Scientist: A phenylalanine on lysozyme sits in a patch of small and nonpolar side chains, flanked by an arginine and a glutamate. That is the site for our 78-residue minibinder.

The target sequence: MADAGMDVLRLAGEVLRDTDDAAAAAHRFEALASWVFNLGATNLSSSTMLKRIKEKRWEDAAREMLRWDKATVDGVKKTLPGLTKRRQSEAHYFLTGEVVIF

The starting binder: QSEELIRRFEKILSKSEEELSKELYEIAKSGSQEALSKFMVYLFDQYFESSDEEEKEKLRKALIIVAKVRKKKAEASQ

Predicted structure:
Amino acid sequence: MADAGMDVLRLAGEVLRDTDDAAAAAHRFEALASWVFNLGATNLSSSTMLKRIKEKRWEDAAREMLRWDKATVDGVKKTLPGLTKRRQSEAHYFLTGEVVIF
Amino acid sequence: QSEELIRRFEKILSKSEEELSKELYEIAKSGSQEALSKFMVYLFDQYFESSDEEEKEKLRKALIIVAKVRKKKAEASQ
């Protein structure tokens, strides 16, 4: 948990704080920390998602967050419904600050 | 309201990280979602402006604690 927040600060903190909208800075940070906790900092650091975040293209960043809903099950990479739902909740929270269970 | 949270935080910043964490949870629990958001931006700014590694670590930990409390409150209100 704490390590995920540190990674978000390191990778995206400057762009996240560069805003007049305190609520948006907060829920973007919180959504990213949740995402990194589940998926790891290496995935964020190399992602198109991070590129869109640095460009402040928030809707595009949320779309990229959604793509990370697969896991390897018995050697096969598969979309898992539980991961899809988690990404959907994270992407919605990233954009709006609203918690929705999908 | 965010000014009150900030003032309370500044009084405890010199404490150990463990003591800071305990008191910070109480500070964060007392804040509205709006006040906590402004408090988080203050913590962001202080973190990036600080050149003291020990202070930066406390600020990072504070930011994470406030974020956790804020998210938990948002979940409870759905």
């Amino acid at each position: 948990m704490a390590d995920a927040g540190m990674d978000v600060l390191r990778l995206a903190g400057e762009v996240l704080r560069d805003t007049d909208d305190a609520a948006a800075a907060a829920h973007r940070f919180e959504a990213l920390a949740s995402w990194v906790f589940n998926l790891g900092a290496t995935n964020l650091s190399s992602s198109t998602m991070l590129k869109r975040i640095k460009e402040k293209r928030w809707e595009d960043a949320a779309r990229e967050m959604l793509r990370w809903d697969k896991a390897t099950v018995d050697g096969v990479k598969k979309t898992l419904p539980g991961l899809t739902k988690r990404r959907q909740s994270e992407a919605h929270y990233f954009l709006t600050g609203e918690v929705v269970i999908f | 309201q965010s000014e009150e949270l900030i003032r309370r935080f500044e009084k405890i910043l010199s404490k150990s990280e463990e003591e800071l964490s305990k008191e910070l949870y109480e500070i964060a629990k007392s804040g509205s979602q709006e006040a906590l958001s402004k408090f988080m931006v203050y913590l962001f700014d202080q973190y990036f402006e600080s050149s003291d590694e020990e202070e930066k670590e406390k600020l990072r930990k504070a930011l994470i604690i406030v974020a956790k409390v804020r998210k938990k409150k948002a979940e409870a209100s759905q």

Colleague: That is the target's Phe29, with Leu9, Arg17 and Glu30 around it, and the binder meets it with its third and fourth helices. All structures and binding outcomes here are computational predictions, not measurements.

Scientist: The first step is Glu75Lys, in the fourth helix, where the glutamate rests on the target's Val99. What is the expected affinity change?

Colleague: A large decrease, with no reliable pose. Reversing the charge may be responsible, though that nonpolar contact doesn't explain it.

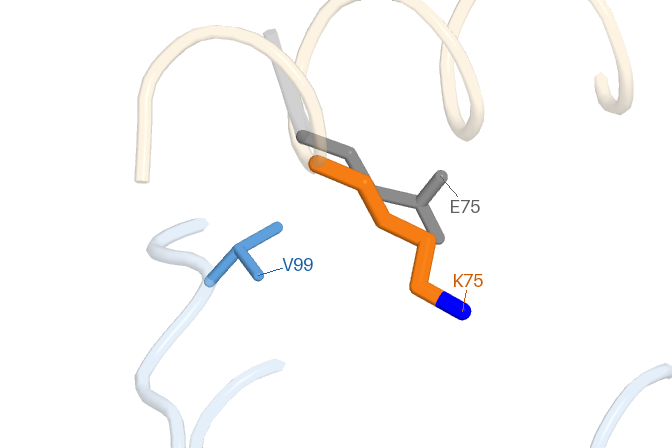
Glu75Lys overlaid on the earlier pose near Val99, with the old side chain gray, the new one orange and target residues blue. The close-ups each come from a single predicted structure, whose polar contacts are dashed; a bond that most other predictions lack is treated as absent in the text.

Scientist: Ser2Ala alters a first-helix residue away from the interface, and Lys71Leu one lying against the target's Tyr93. Predicted gain, loss or no change?

Colleague: A large loss. Leu71 still meets Tyr93, but the binder's Arg70 loses its hydrogen bond there, and Leu63 and Ile64 lose some packing. The fourth helix may sit less snugly, through either change.

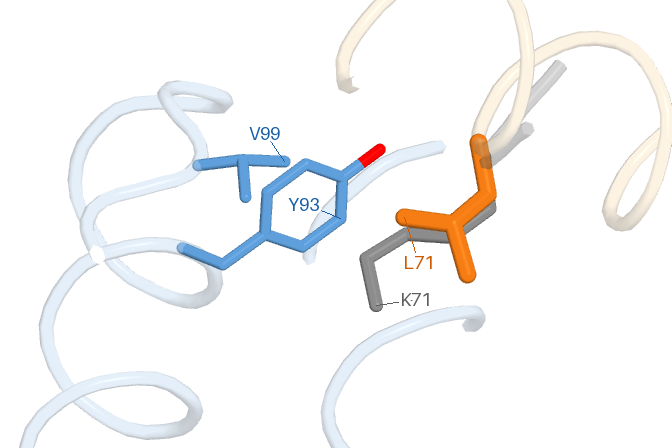
Lys71Leu with target Tyr93 and Val99.

Scientist: Binder Ala67 nestles against the target's Phe29 and Glu30. Tell me what Ala67Arg does to predicted affinity.

Colleague: Lowers it sharply. The binder shifts pose, with Arg67 against the target's Tyr93 and hydrogen-bonded to its Gly97 backbone. The original spot probably has no room for arginine.

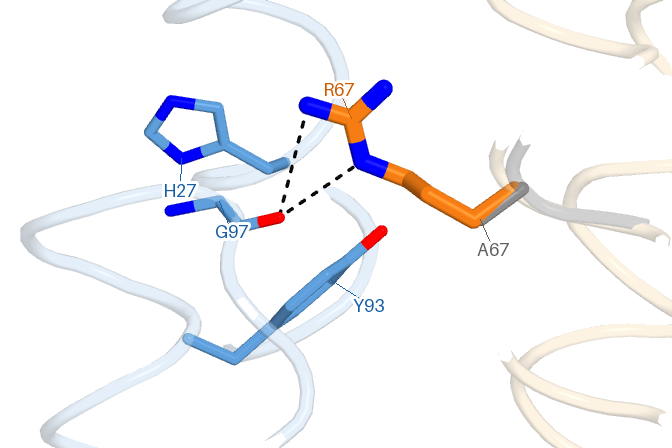
Ala67Arg near target His27, Tyr93 and Gly97, with the old binder overlaid on the new pose.

Scientist: Now Ala67Ser at that same spot, with Glu53Lys, which has no lasting target contact. Where is this predicted to land against the best design so far?

Colleague: Below it. Ser67 keeps the target's Glu30 but leaves Phe29, as does the binder's Leu63. A hydroxyl may suit that ring less than a methyl does, though Lys53 could contribute.

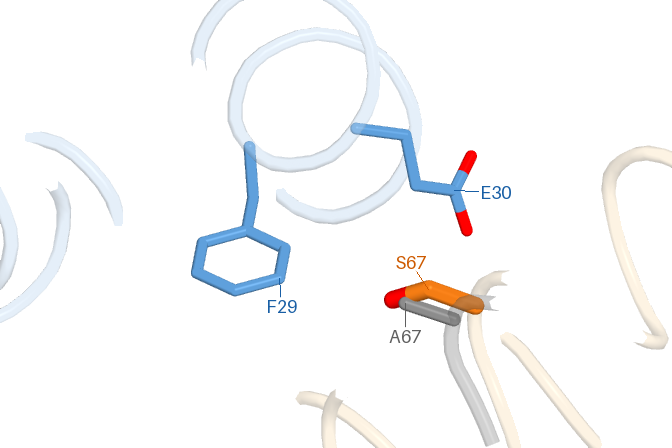
Ala67Ser with target Phe29 and Glu30.

Scientist: In the third helix, Met40Asp replaces a contact with the target's Ala26, and Asp45Leu a salt bridge to its Arg17. How is affinity expected to move?

Colleague: Far down, and no dependable pose emerges. Putting a charge against a nonpolar surface and removing arginine's polar partner could each be costly.

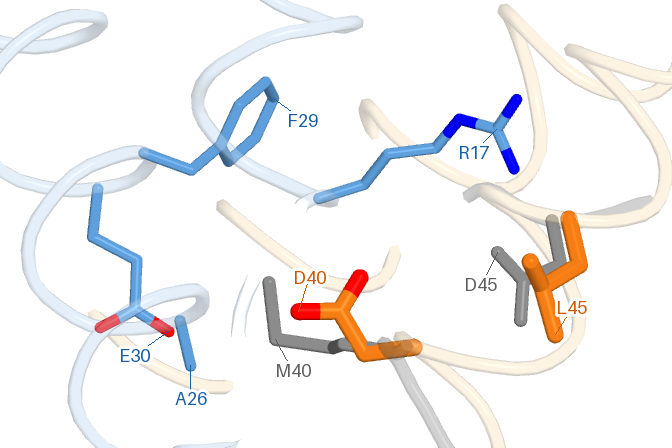
Met40Asp and Asp45Leu overlaid on the earlier pose near target Arg17, Ala26, Phe29 and Glu30.

Scientist: Next come Phe44Gln and Arg70Lys. Phe44 covers the target's Leu9, Arg17 and Phe29; Arg70 touches Ala26, forms a salt bridge with Glu30 and hydrogen-bonds to Tyr93. Gain or loss in the prediction?

Colleague: A heavy loss, in another pose. Lys70 keeps the salt bridge, while Gln44 only grazes the target's Glu30, Ser34 and Tyr93. I suspect the loss of nonpolar cover, but the changes come together.

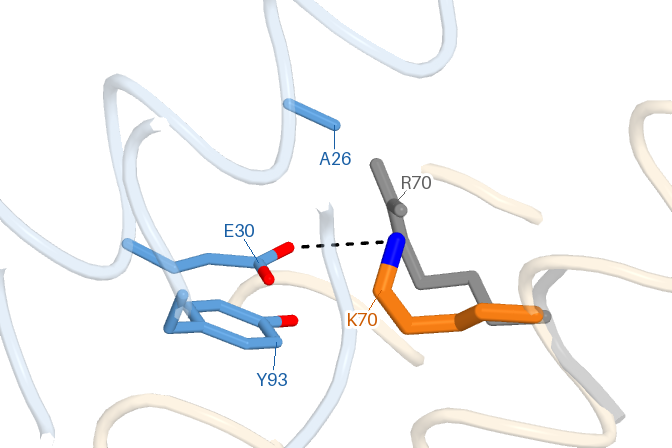
Arg70Lys near target Ala26, Glu30 and Tyr93, with the old binder overlaid on the new pose.

Scientist: Asp45Asn alters the salt bridge to the target's Arg17, and Lys68Arg a contact with its Met1. Tell me what they do to modelled affinity.

Colleague: They raise it, and both carry forward. Asn45 hydrogen-bonds to Arg17, while Arg68 only brushes Met1. A neutral polar partner seems enough for Arg17, though the contacts don't explain the gain.

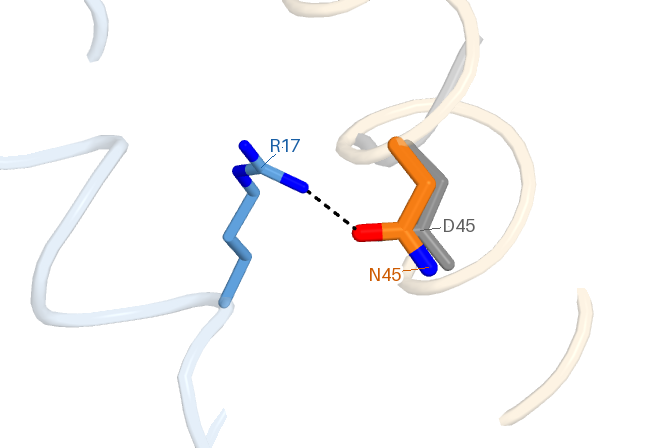
Asp45Asn with target Arg17.

Scientist: Lys38Ala removes a faint touch on the target's Ala22, and Lys71Arg alters the residue on its Tyr93. Where does the prediction put this pair?

Colleague: Far below the best design so far. The pose moves, Ala38 has no lasting contact, and Arg71 skims the target's Gly97 and Glu98. Which change displaces the binder is unclear.

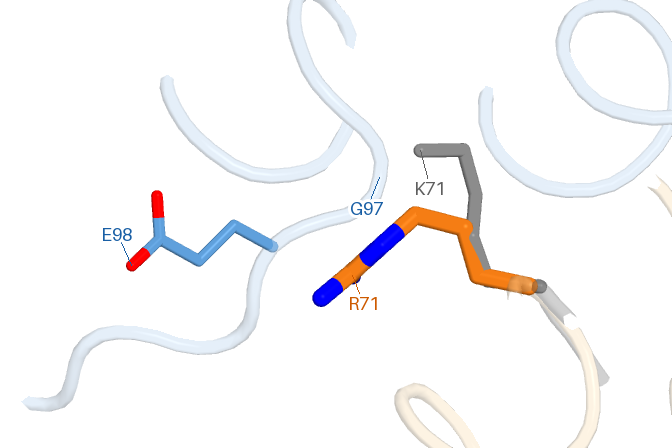
Lys71Arg near target Gly97 and Glu98, with the old binder overlaid on the new pose.

Scientist: Phe44Trp enlarges the ring over the target's Leu9, Arg17 and Phe29, and Asn45Asp restores the charge facing Arg17. What is expected of affinity?

Colleague: No change to speak of, so neither is kept. Yet the pose differs: Trp44 meets the target's Ser89, Tyr93, Val99 and Ile101, and Asp45 its Phe37. Tryptophan may be too bulky for the original site.

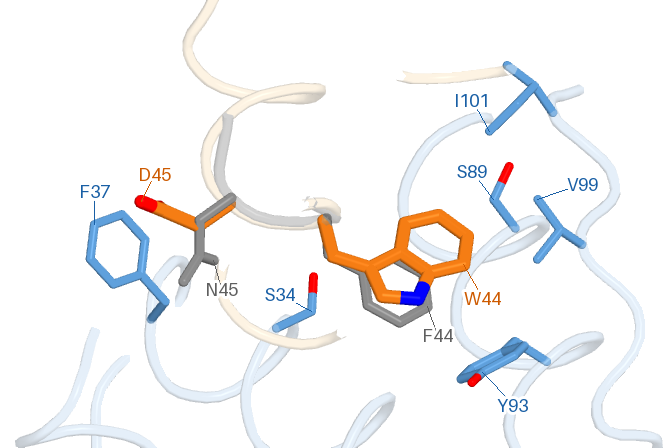
Phe44Trp and Asn45Asp near target Phe37, Ser89, Tyr93, Val99 and Ile101, with the old binder overlaid on the new pose.

Scientist: Late in the fourth helix, Ala74 just reaches the target's Tyr93 and Val99. Predicted gain, loss or no change from Ala74Val?

Colleague: Gain, and it is kept. Val74 lightly touches those two and Gly97. The binder's Lys71 picks up Glu30 and its Gln78 picks up Val99, replacing Ala67 and Glu75 there. The extra bulk may settle this helix end.

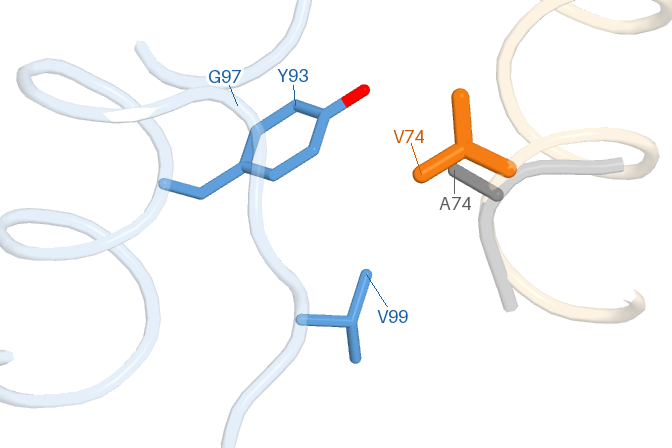
Ala74Val with target Tyr93, Gly97 and Val99.

Scientist: Lys61, also in the fourth helix, makes no lasting target contact. Tell me the computed effect of Lys61Arg on affinity.

Colleague: It falls steeply, and the pose changes. Arg61 has no lasting contact either, so the contacts offer no explanation.

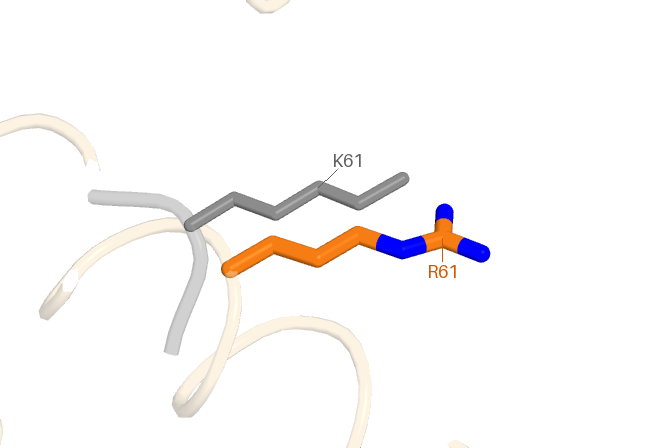
Lys61Arg with the old binder overlaid on the new pose and no target residue close enough to draw.

Scientist: Arg70His replaces the side chain linking the target's Ala26, Glu30 and Tyr93. Where is it predicted to land?

Colleague: Below the best design so far. His70 only grazes Ala26 and Tyr93, without the salt bridge or hydrogen bond. Shorter and mostly neutral, it probably leaves Glu30 wanting a positive partner.

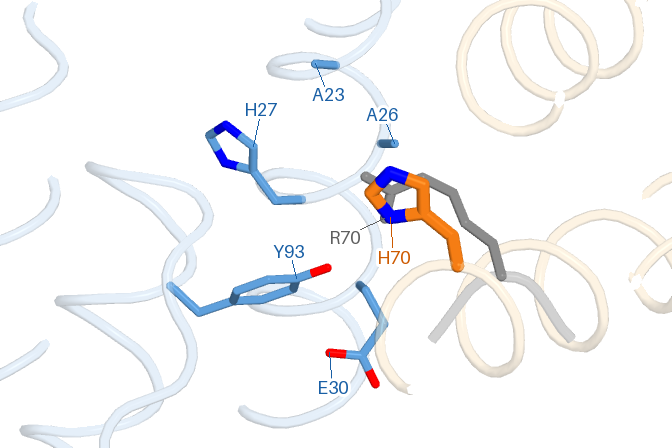
Arg70His with target Ala26, Glu30 and Tyr93.

Scientist: Phe44Met returns to the target's Leu9, Arg17 and Phe29, paired with Glu57His, which lies off the interface. What is the expected affinity change?

Colleague: An increase, and both carry forward. Met44 keeps all three contacts and His57 adds none, while the binder's Gln78 loses a hydrogen bond to the target's Val99 backbone. Flexible, nonpolar methionine may fit better, but His57 could share the credit.

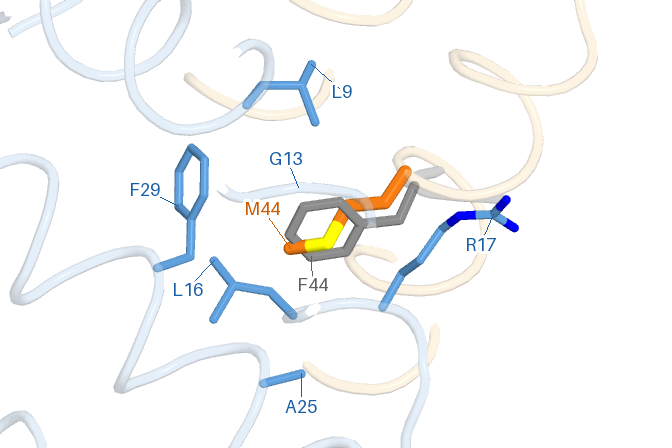
Phe44Met with target Leu9, Arg17 and Phe29.

Scientist: Ser37Met alters a contact with the target's Ala22, and Met40Asn one with its Ala26 and Phe29. Gain or loss, as modelled?

Colleague: A large loss, without a trustworthy pose. Both polar replacements for Met40 go this way, suggesting it should stay nonpolar, but neither comes alone. Met37 might also crowd Ala22.

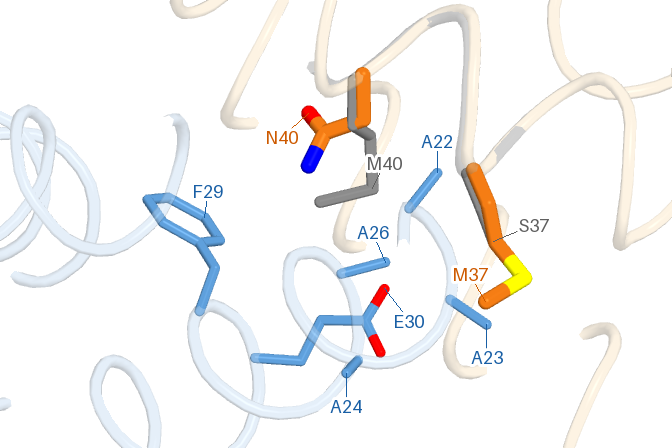
Ser37Met and Met40Asn overlaid on the earlier pose near target Ala22, Ala26 and Phe29.

Scientist: Arg60 lies on the target's Met6 and Leu9, and Lys71 on its Glu30 and Tyr93. Tell me what Arg60Gly with Lys71Leu does to predicted affinity.

Colleague: Leaves it about unchanged, so neither is kept. Gly60 retains only faint contact, and Leu71 holds Tyr93 alone. Leucine seems tolerable here, so the earlier loss may reflect Ser2Ala or the different background.

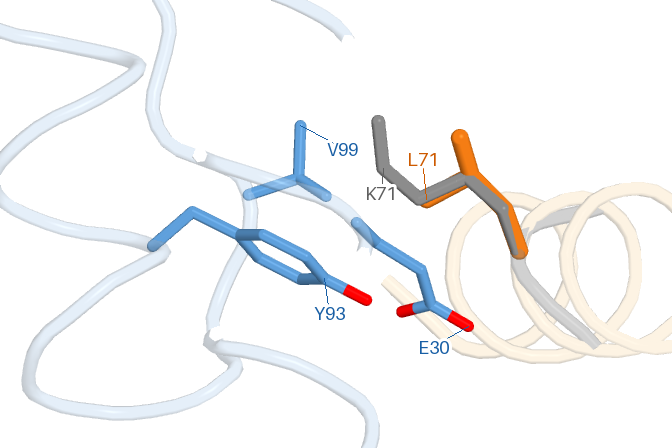
Lys71Leu with target Glu30, Tyr93 and Val99.

Scientist: Now Phe48Tyr, whose ring spans the target's Leu9, Gly13, Glu14 and Arg17, with Lys71Gln beside its Glu30 and Tyr93. Where are they predicted to land?

Colleague: On par with the best design so far, which stays. Tyr48 keeps most of the packing and hydrogen-bonds to the backbone of the target's Leu9, Arg10 and Glu14; Gln71 touches only Glu30. The new bonds may merely repay the hydroxyl's lost water.

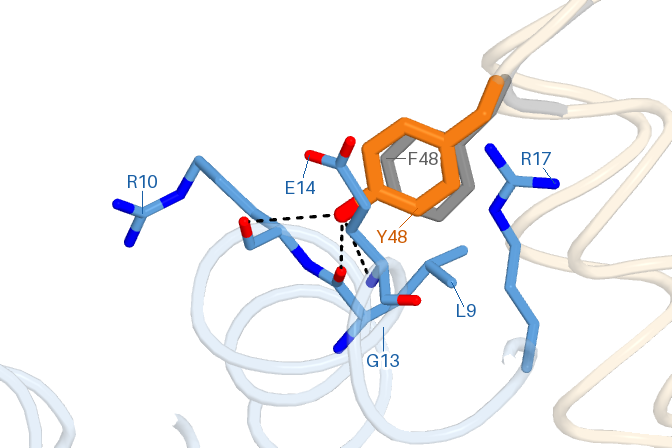
Phe48Tyr with target Leu9, Arg10, Gly13, Glu14 and Arg17.

Scientist: Arg70Lys comes alone now, at the link to the target's Ala26, Glu30 and Tyr93. What affinity change is expected?

Colleague: Hardly any, and arginine stays. Lys70 holds only Ala26, but the binder's Lys71 takes over the salt bridge to Glu30. That handover, absent with histidine, may compensate.

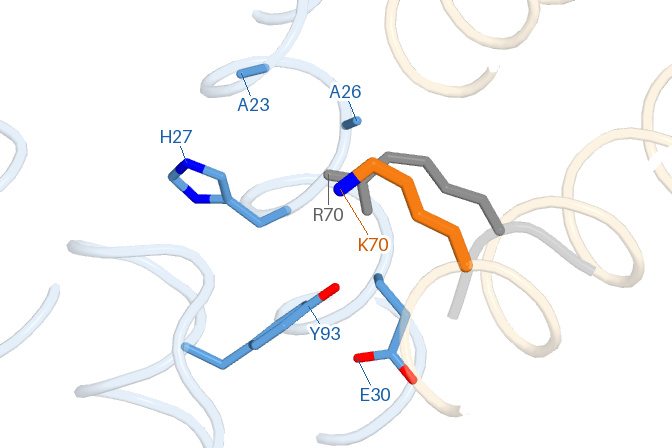
Arg70Lys with target Ala26, Glu30 and Tyr93.

Scientist: Leu63Ile reshapes a contact with the target's Leu9 and Phe29, and Arg68Phe replaces a light touch on its Met1 and Ala2. Predicted gain, loss or no change?

Colleague: No real change, and neither is kept. Ile63 holds both partners, Phe68 has none, and the binder's Met44 slips off Leu9. Either branched side chain seems to serve at 63, and position 68 appears peripheral.

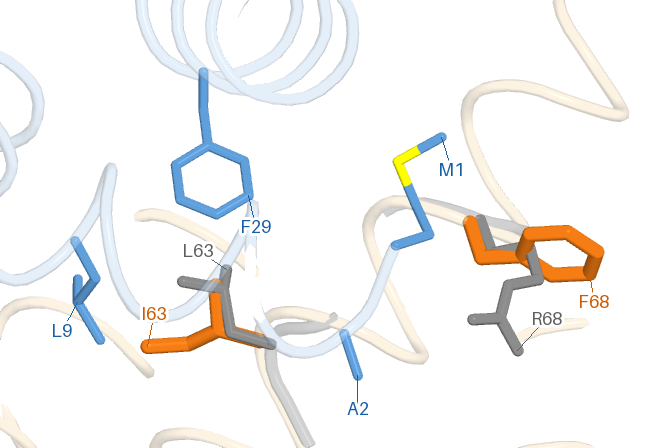
Leu63Ile and Arg68Phe with target Met1, Ala2, Leu9 and Phe29.

Scientist: Phe48Ile removes the ring over the target's Leu9, Gly13, Glu14 and Arg17, and Val74Lys alters the light contact with its Tyr93, Gly97 and Val99. Tell me what that does to modelled affinity.

Colleague: Lowers it. Ile48 no longer reaches Leu9, and Lys74 trades Tyr93 and Val99 for a hydrogen bond to the Gly97 backbone. Lost nonpolar contact at either position may outweigh that bond and a new salt bridge from the binder's Glu49 to Arg17.

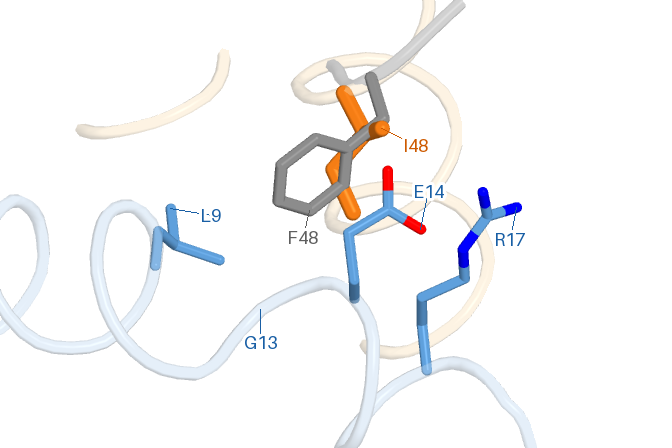
Phe48Ile with target Leu9, Gly13, Glu14 and Arg17.

Scientist: Which design comes out best overall?

Colleague: The one carrying Phe44Met, Asp45Asn, Glu57His, Lys68Arg and Ala74Val. It is predicted to bind far better than the start, with a confidently modelled interface.

Its sequence: QSEELIRRFEKILSKSEEELSKELYEIAKSGSQEALSKFMVYLMNQYFESSDEEEKHKLRKALIIVARVRKKKVEASQ

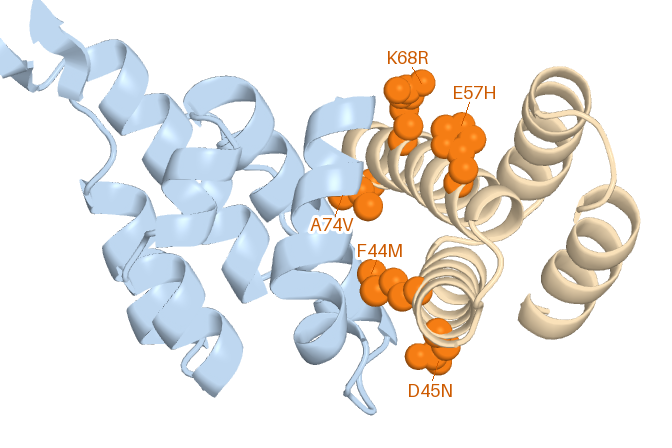
The final complex, target pale blue and binder pale orange, with side chains that differ from the start as orange spheres.

Scientist: So what does this target want?

Colleague: The predictions favor nonpolar cover for its Leu9, Ala26 and Phe29: methionine at binder positions 40 and 44, an aromatic ring at 48, leucine or isoleucine at 63, and a small alanine at 67. Around that core, they favor a polar partner for the target's Arg17, such as Asn45, a positive charge for its Glu30, supplied by Arg70 or Lys71, and valine at 74 near its Tyr93. They disfavor arginine at 61 or 67, histidine at 70 and lysine at 75. On the weaker evidence of paired changes, they also argue against polar side chains at 40, 44 and 67.